A tryptophan on the C-terminal helix of the target, an HTH cro/C1-type domain-containing protein from Bacillus, marks a largely hydrophobic site edged with charged side chains. The starting design is a three-helix minibinder of 66 residues. Every structure and every effect on binding described here is computed, not measured.

Target sequence: MKKTLGEIIKNYRLTNKLSLRDFAQKCDVSHTYIDKLEKGVDSRTGKPVEPTLLVIEKIANAMNISTKSLLEEIGFIAKDSTDVPDTELEKWFKAIKNSSPQKREELKKFWEFIIQKKD

Starting binder sequence: DNELLEIISEFLKIMAKVIKGDPKVRFAKNMVKEFENSPMTEEKETLLLLVFRNVMKKAIKKIKEQ

Modelled complex:
């Protein structure tokens, strides 16, 4: 089971005997925002706190791990090394990236066709 | 650069309907917004593509379960 970013932050802080403010300073992120990430919800909206890539990069740097590794730990990037370099999905995605505007529109219509197969 | 971001953004709108409440979808949307305001590096593009790919895999699996 993947861990939340908040769980990872809290475990790191406690293991390294860092206060919430100490860790926030290490990350160059406000301690209020780190507190929200640890709790996992924005108390004002009741919705999950969603980090940006910039914040993820700052946290990863503070923990001396790569941004990719942190994204893997929270389940946003797949960890499995057998996962994907040869798949039809990866080939299709790279084709979208390199496509002309006309071909891109065709690929979007193909995707809409795929999702219409659901009940 | 903006073409890739536009394509990804449109697919994310569709995927949000398929896998509601998935934090990967919102994170990917925020990455797109972040990159609209700053230069795209090769590393950031790779991270975006890896996150987006993971979102697509989950969306396809969800569709097949229906």
């Amino acid at each position: 089971m993947k861990k939340t970013l908040g769980e990872i932050i809290k475990n790191y802080r406690l293991t390294n005997k860092l206060s919430l403010r100490d860790f926030a300073q290490k990350c160059d992120v406000s301690h209020t925002y780190i507190d929200k990430l640890e709790k996992g919800v924005d108390s004002r909206t009741g919705k999950p706190v969603e980090p940006t890539l910039l914040v993820i990069e700052k946290i990863a740097n503070a923990m001396n791990i790569s941004t990719k590794s942190l994204l893997e730990e929270i389940g946003f990037i797949a960890k499995d090394s057998t996962d994907v370099p040869d798949t039809e999905l990866e080939k299709w995605f790279k084709a979208i990236k390199n496509s002309s505007p006309q071909k891109r529109e065709e690929l979007k219509k193909f995707w809409e066709f795929i999702i219409q197969k659901k009940d | 650069d903006n073409e890739l971001l536009e394509i990804i953004s449109e697919f994310l709108k569709i995927m949000a309907k398929v896998i509601k409440g998935d934090p990967k979808v919102r994170f990917a949307k925020n990455m797109v917004k972040e990159f609209e305001n700053s230069p795209m590096t090769e590393e950031k593009e790779t991270l975006l593509l890896l996150v987006f790919r993971n979102v697509m895999k989950k969306a396809i699996k969800k569709i097949k379960e229906q």

Each candidate applies one or more changes to the current lead, the best binder so far, which is initially the starting design.

M56Q, in helix 3, is predicted to be neutral, and the lead stands. Methionine lies against target L89, W92 and W111, whereas the polar glutamine only grazes W92. The contacts do not explain why this loss is tolerated.

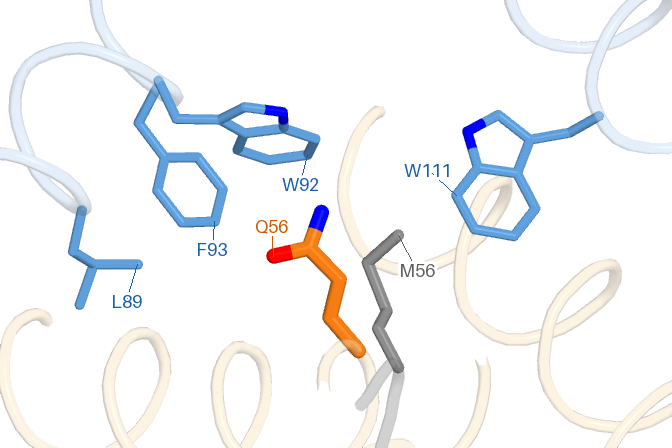
M56Q near target L89, W92 and W111, with the old side chain gray, the new one orange and target residues blue. Each close-up shows one of several predicted models, with close polar atoms joined by dashes; the description keeps to bonds found in a majority of the models.

E10R, in helix 1, is predicted to be tolerated but is not kept. Glutamate forms a salt bridge with target K108, while arginine finds no lasting partner, suggesting that this ion pair contributes little.

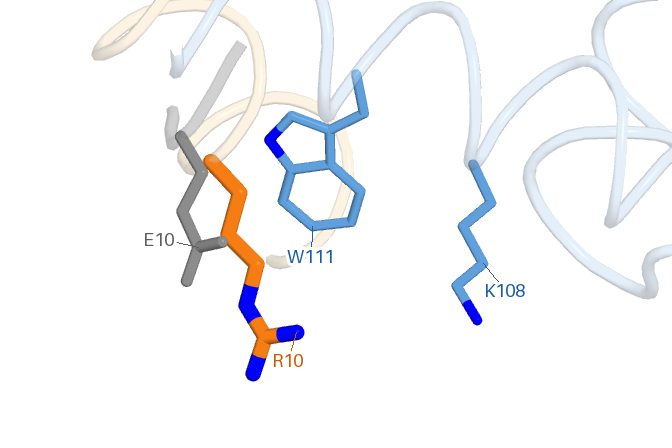
E10R beside target K108 and W111.

In helix 2, R26N is predicted to leave binding unchanged and is set aside. Both side chains rest against target E50, and asparagine adds a hydrogen bond to it. That bond may merely replace one with water.

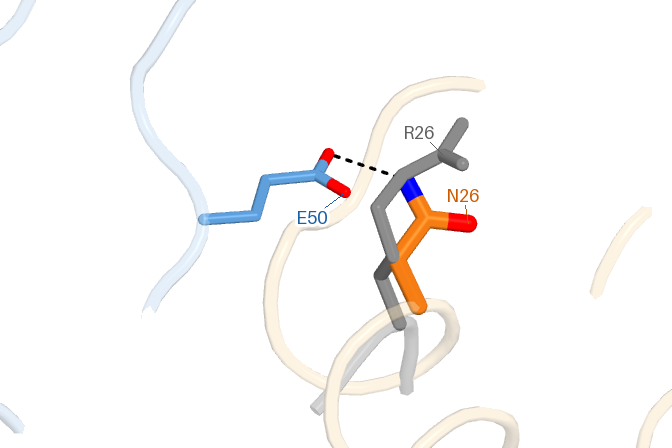
R26N beside target E50.

K44Q, in helix 3, is predicted to stabilize the complex and becomes the current lead. Lysine only skims target L53 and E57; glutamine packs against the leucine and hydrogen-bonds to the glutamate. Binder E34 also settles against target T52, L53 and L54, so the gain plausibly reflects a closer fit across this patch.

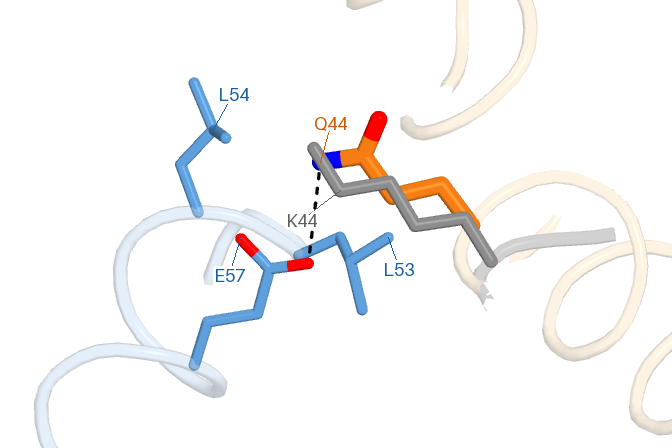
K44Q with target L53, L54 and E57.

Q44Y+F52I+I63M, all in helix 3, is predicted to be deleterious and is dropped. Tyrosine retains the contact with target L53 and the hydrogen bond to E57. Isoleucine reaches target F93, where the lead's F52 has no stable contact, and methionine trades target K118 for I114 while keeping I115. Binder E34 loses its hydrogen bond to the backbone of target L53, a possible cost that cannot be assigned to any one change.

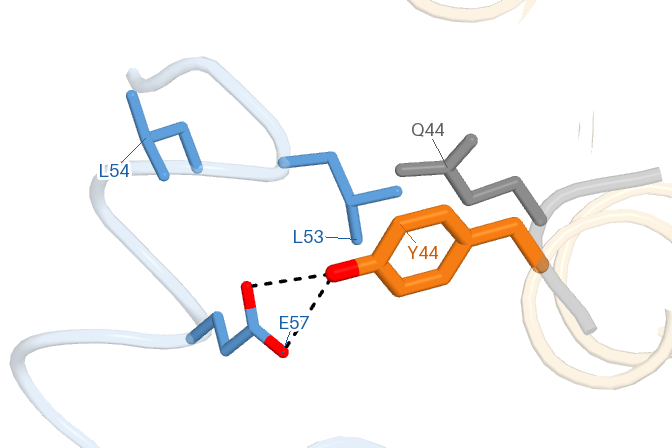
Q44Y with target L53, L54 and E57.

L4A+Q44N+N54R, spanning helices 1 and 3, is predicted to diminish binding and is discarded. Position 4 remains peripheral, and the shorter N44 loses the hydrogen bond to target E57. Binder N54 bonds to the backbone of target G75 and F76; arginine keeps only the G75 bond and lies along F76, I77 and A78. Binder E34 again loses its bond to target L53. Lost hydrogen bonds may outweigh the added packing.

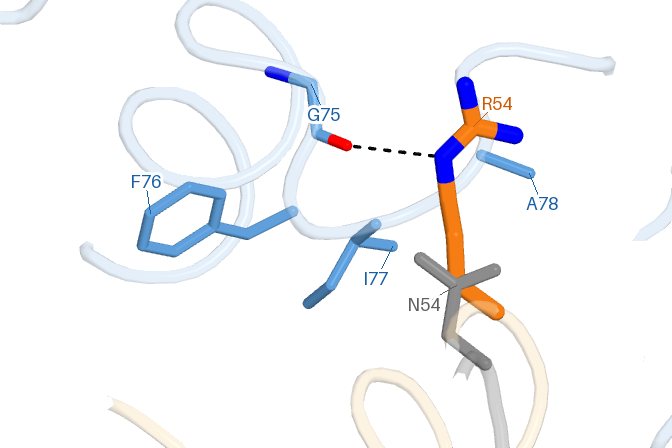
N54R along target G75, F76, I77 and A78.

The prediction for R53E, in helix 3, is neutral, so the lead stays. Reversing the charge removes salt bridges to target D83 and E90 but preserves packing against F93. Those bridges appear dispensable.

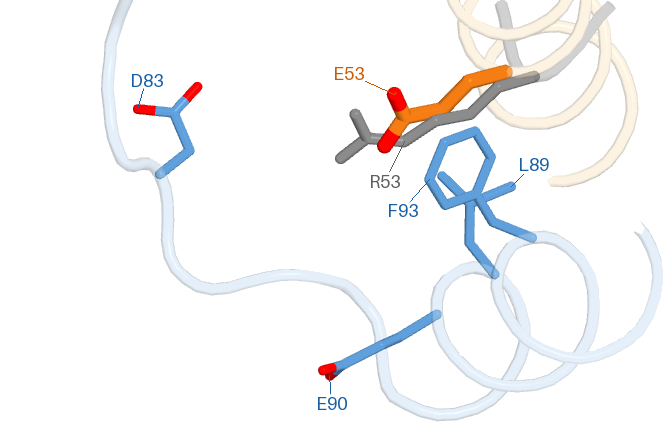
R53E among target D83, E90 and F93.

K57R, a turn further along, is predicted to be tolerated and is not adopted. Arginine keeps lysine's contact with target L89 but gives up V84 and the salt bridge to D83, another sign that charge pairing here matters little.

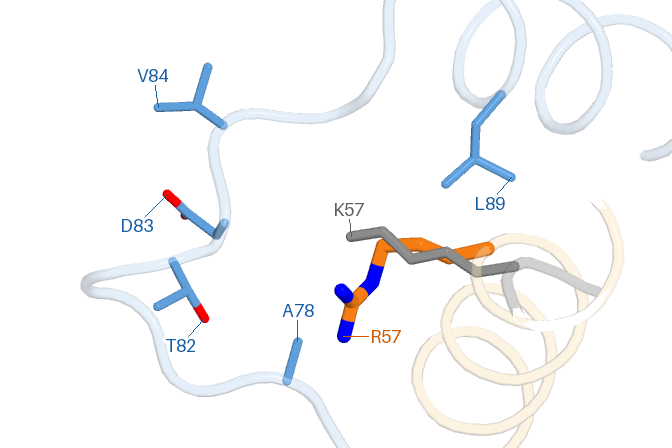
K57R near target D83, V84 and L89.

E34S+L50D+K64E, in helices 2 and 3, is predicted to have no net effect, and the lead holds. Serine loses glutamate's packing and its hydrogen bonds to the backbone of target L53 and L54. Aspartate keeps leucine's contact with target I77 but not K68, and position 64 loses a faint touch on target K118. The contacts do not explain this tolerance, which cautions against blaming earlier setbacks on binder E34 alone.

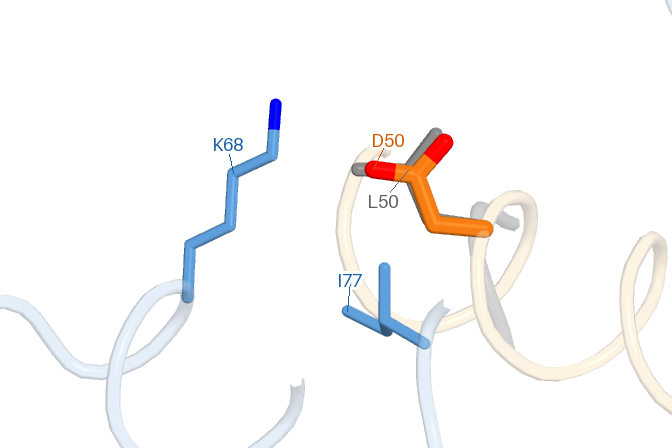
L50D beside target K68 and I77.

V18I, in helix 1, is predicted to be neutral and is left behind. Valine just brushes target I115 and isoleucine makes no persistent contact, consistent with a position on the rim.

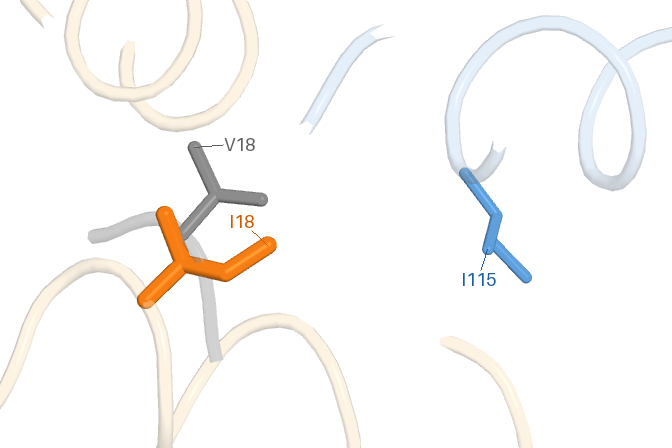
V18I near target I115.

For I7F, also in helix 1, predicted binding is about the same, and isoleucine stays. Both residues meet target I96 and R104, but the ring loses K108. Gains and losses elsewhere in the interface may cancel out.

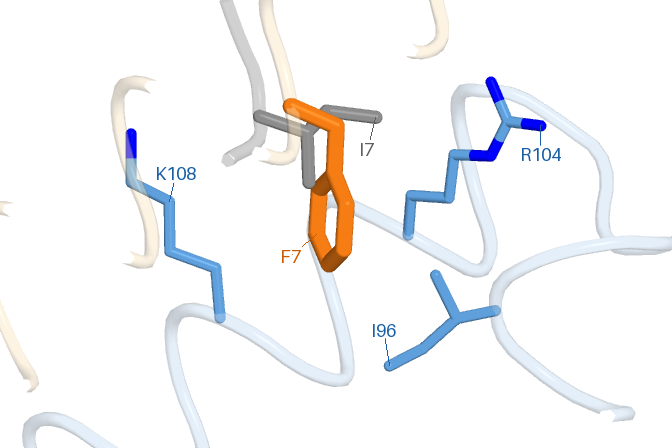
I7F with target I96, R104 and K108.

Q44L+M56E+K57R, in helix 3, is predicted to destabilize the complex and is rejected. Leucine cannot supply glutamine's hydrogen bond to target E57 and hardly reaches L53. Glutamate leaves methionine's partners, target L89 and W92, and puts a charge against W111. Arginine loses lysine's contacts and only grazes target A78. Since K57R alone is tolerated, the other changes or the combination are likelier causes.

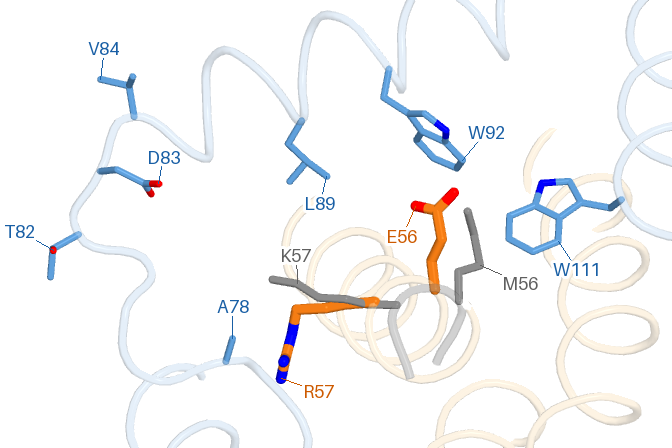
K57R and M56E among target D83, V84, L89, W92 and W111.

D1S+V51I+I60F is predicted to boost binding, and all three changes join K44Q in the current lead. The N-terminal residue makes no stable contact before or after. In helix 3, I51 covers target F76 and I77 as valine does. Where I60 meets only target W111, phenylalanine also reaches L89 and W92, and binder A59 now touches W111 too. Fuller packing of this aromatic patch is a plausible explanation, although I60F is not tested alone.

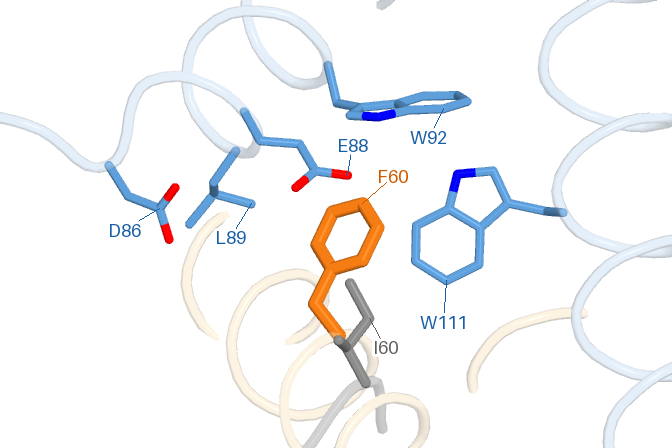
I60F among target L89, W92 and W111.

I7F+K24A+K57R, with a change in each helix, is predicted to be neutral and is not retained. F7 adds contact with target I96, while binder F11 loses it and binder E3 parts from target R104. Alanine still touches target F76, and arginine still touches L89, so neither lysine seems essential.

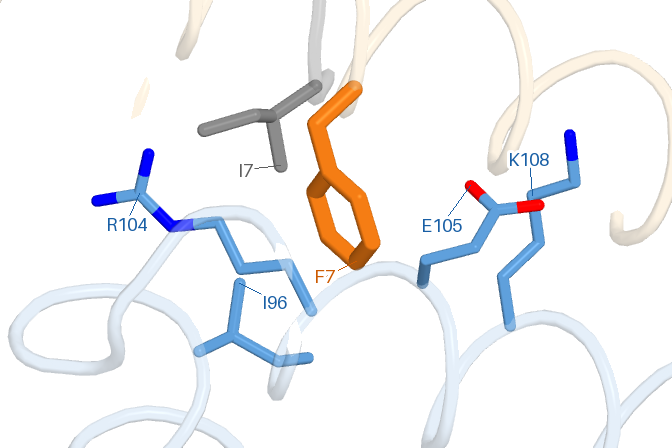
I7F near target I96, R104 and K108.

The helix 3 candidate E43N+M56W+K57I is predicted to be tolerated, leaving the lead in place. Position 43 loses a marginal contact with target T67. Tryptophan keeps target W92 but exchanges L89 and I96 for W111, and position 57 moves from target L89 to V84. One set of nonpolar contacts apparently substitutes for another.

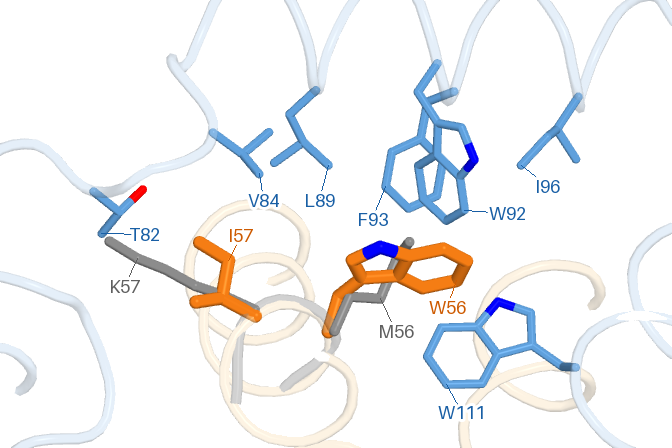
M56W and K57I with target V84, L89, W92, I96 and W111.

K24F, in helix 2, is predicted to be damaging, so lysine remains. The ring keeps contact with target F76 and adds G75, but binder P23 loses target F76 and binder F27 loses target T52. Because alanine is tolerated here in combination, the likely problem is rigid bulk displacing neighbors, more than the missing charge.

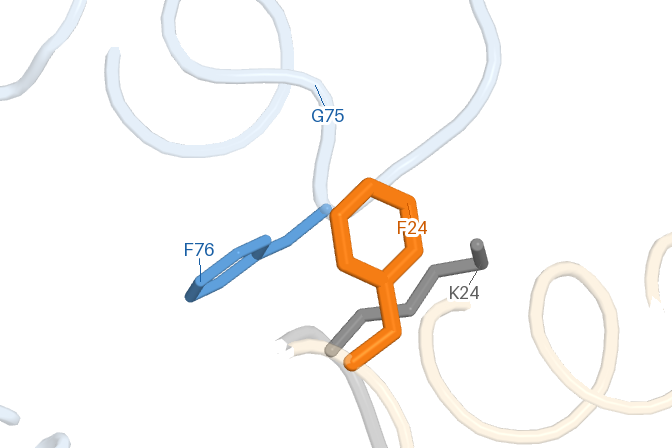
K24F beside target G75 and F76.

F27L+E34Y+F60Y, in helices 2 and 3, is predicted to be neutral and is not carried forward. Leucine retains target T52, I56 and F76 but loses L53 and L71. Y34 rests on target L54 without glutamate's backbone hydrogen bonds, and Y60 keeps target L89 and W111 but not W92. Enough hydrophobic coverage presumably survives.

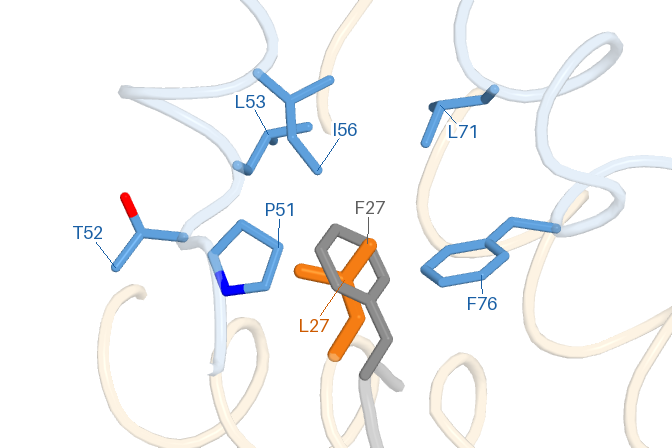
F27L among target T52, L53, I56, L71 and F76.

F27Q+F35V+F60H, in the same helices, is predicted to be severely deleterious and is discarded. Glutamine abandons target T52, L53, I56 and L71, touching only E50 and F76. Valine no longer reaches target L53, and histidine keeps L89 but loses W92 and W111. Stripping nonpolar packing from separate patches at once probably explains the large drop, though each change's share is unknown.

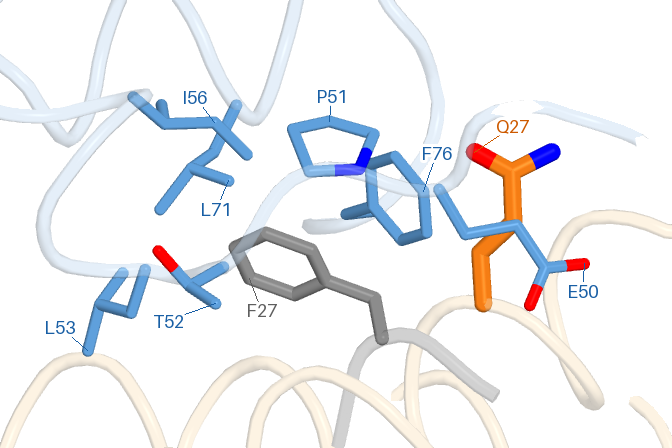
F27Q among target E50, L53, I56, L71 and F76.

The best design overall carries D1S+K44Q+V51I+I60F. It is predicted to bind far better than the starting design, and its interface is modelled with confidence.

Final binder sequence: SNELLEIISEFLKIMAKVIKGDPKVRFAKNMVKEFENSPMTEEQETLLLLIFRNVMKKAFKKIKEQ

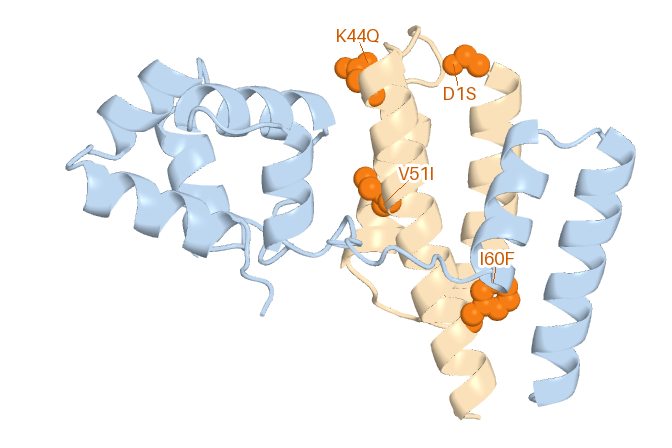
The final complex, with the target pale blue, the binder pale orange and side chains that differ from the start as orange spheres.

The predictions favor a binder that covers both hydrophobic regions of this target with substantial nonpolar side chains. Binder F60, M56 and F11 share the region around target L89, W92, I96 and W111, while binder F27, M31, F35 and I51 share that around target L53, I56, L71 and F76. Leucine at 27, tyrosine at 60 and tryptophan at 56 are tolerated in combinations, and 56 also accepts glutamine.

Among polar binder residues, glutamine at 44 has the clearest support: it packs against target L53, hydrogen-bonds to E57 and is the only change predicted to be beneficial on its own. Asparagine at 54 suits the backbone of the target's G75–F76 loop, though its contribution is not isolated. The salt bridges from binder positions 10, 53 and 57 appear individually expendable.

The predictions argue against a bulky ring at binder position 24 and, most strongly, against replacing F27, F35 and F60 together with smaller or more polar residues. Candidates that replace Q44 also fare worse, including those with arginine at 54 or glutamate at 56, although each carries several changes.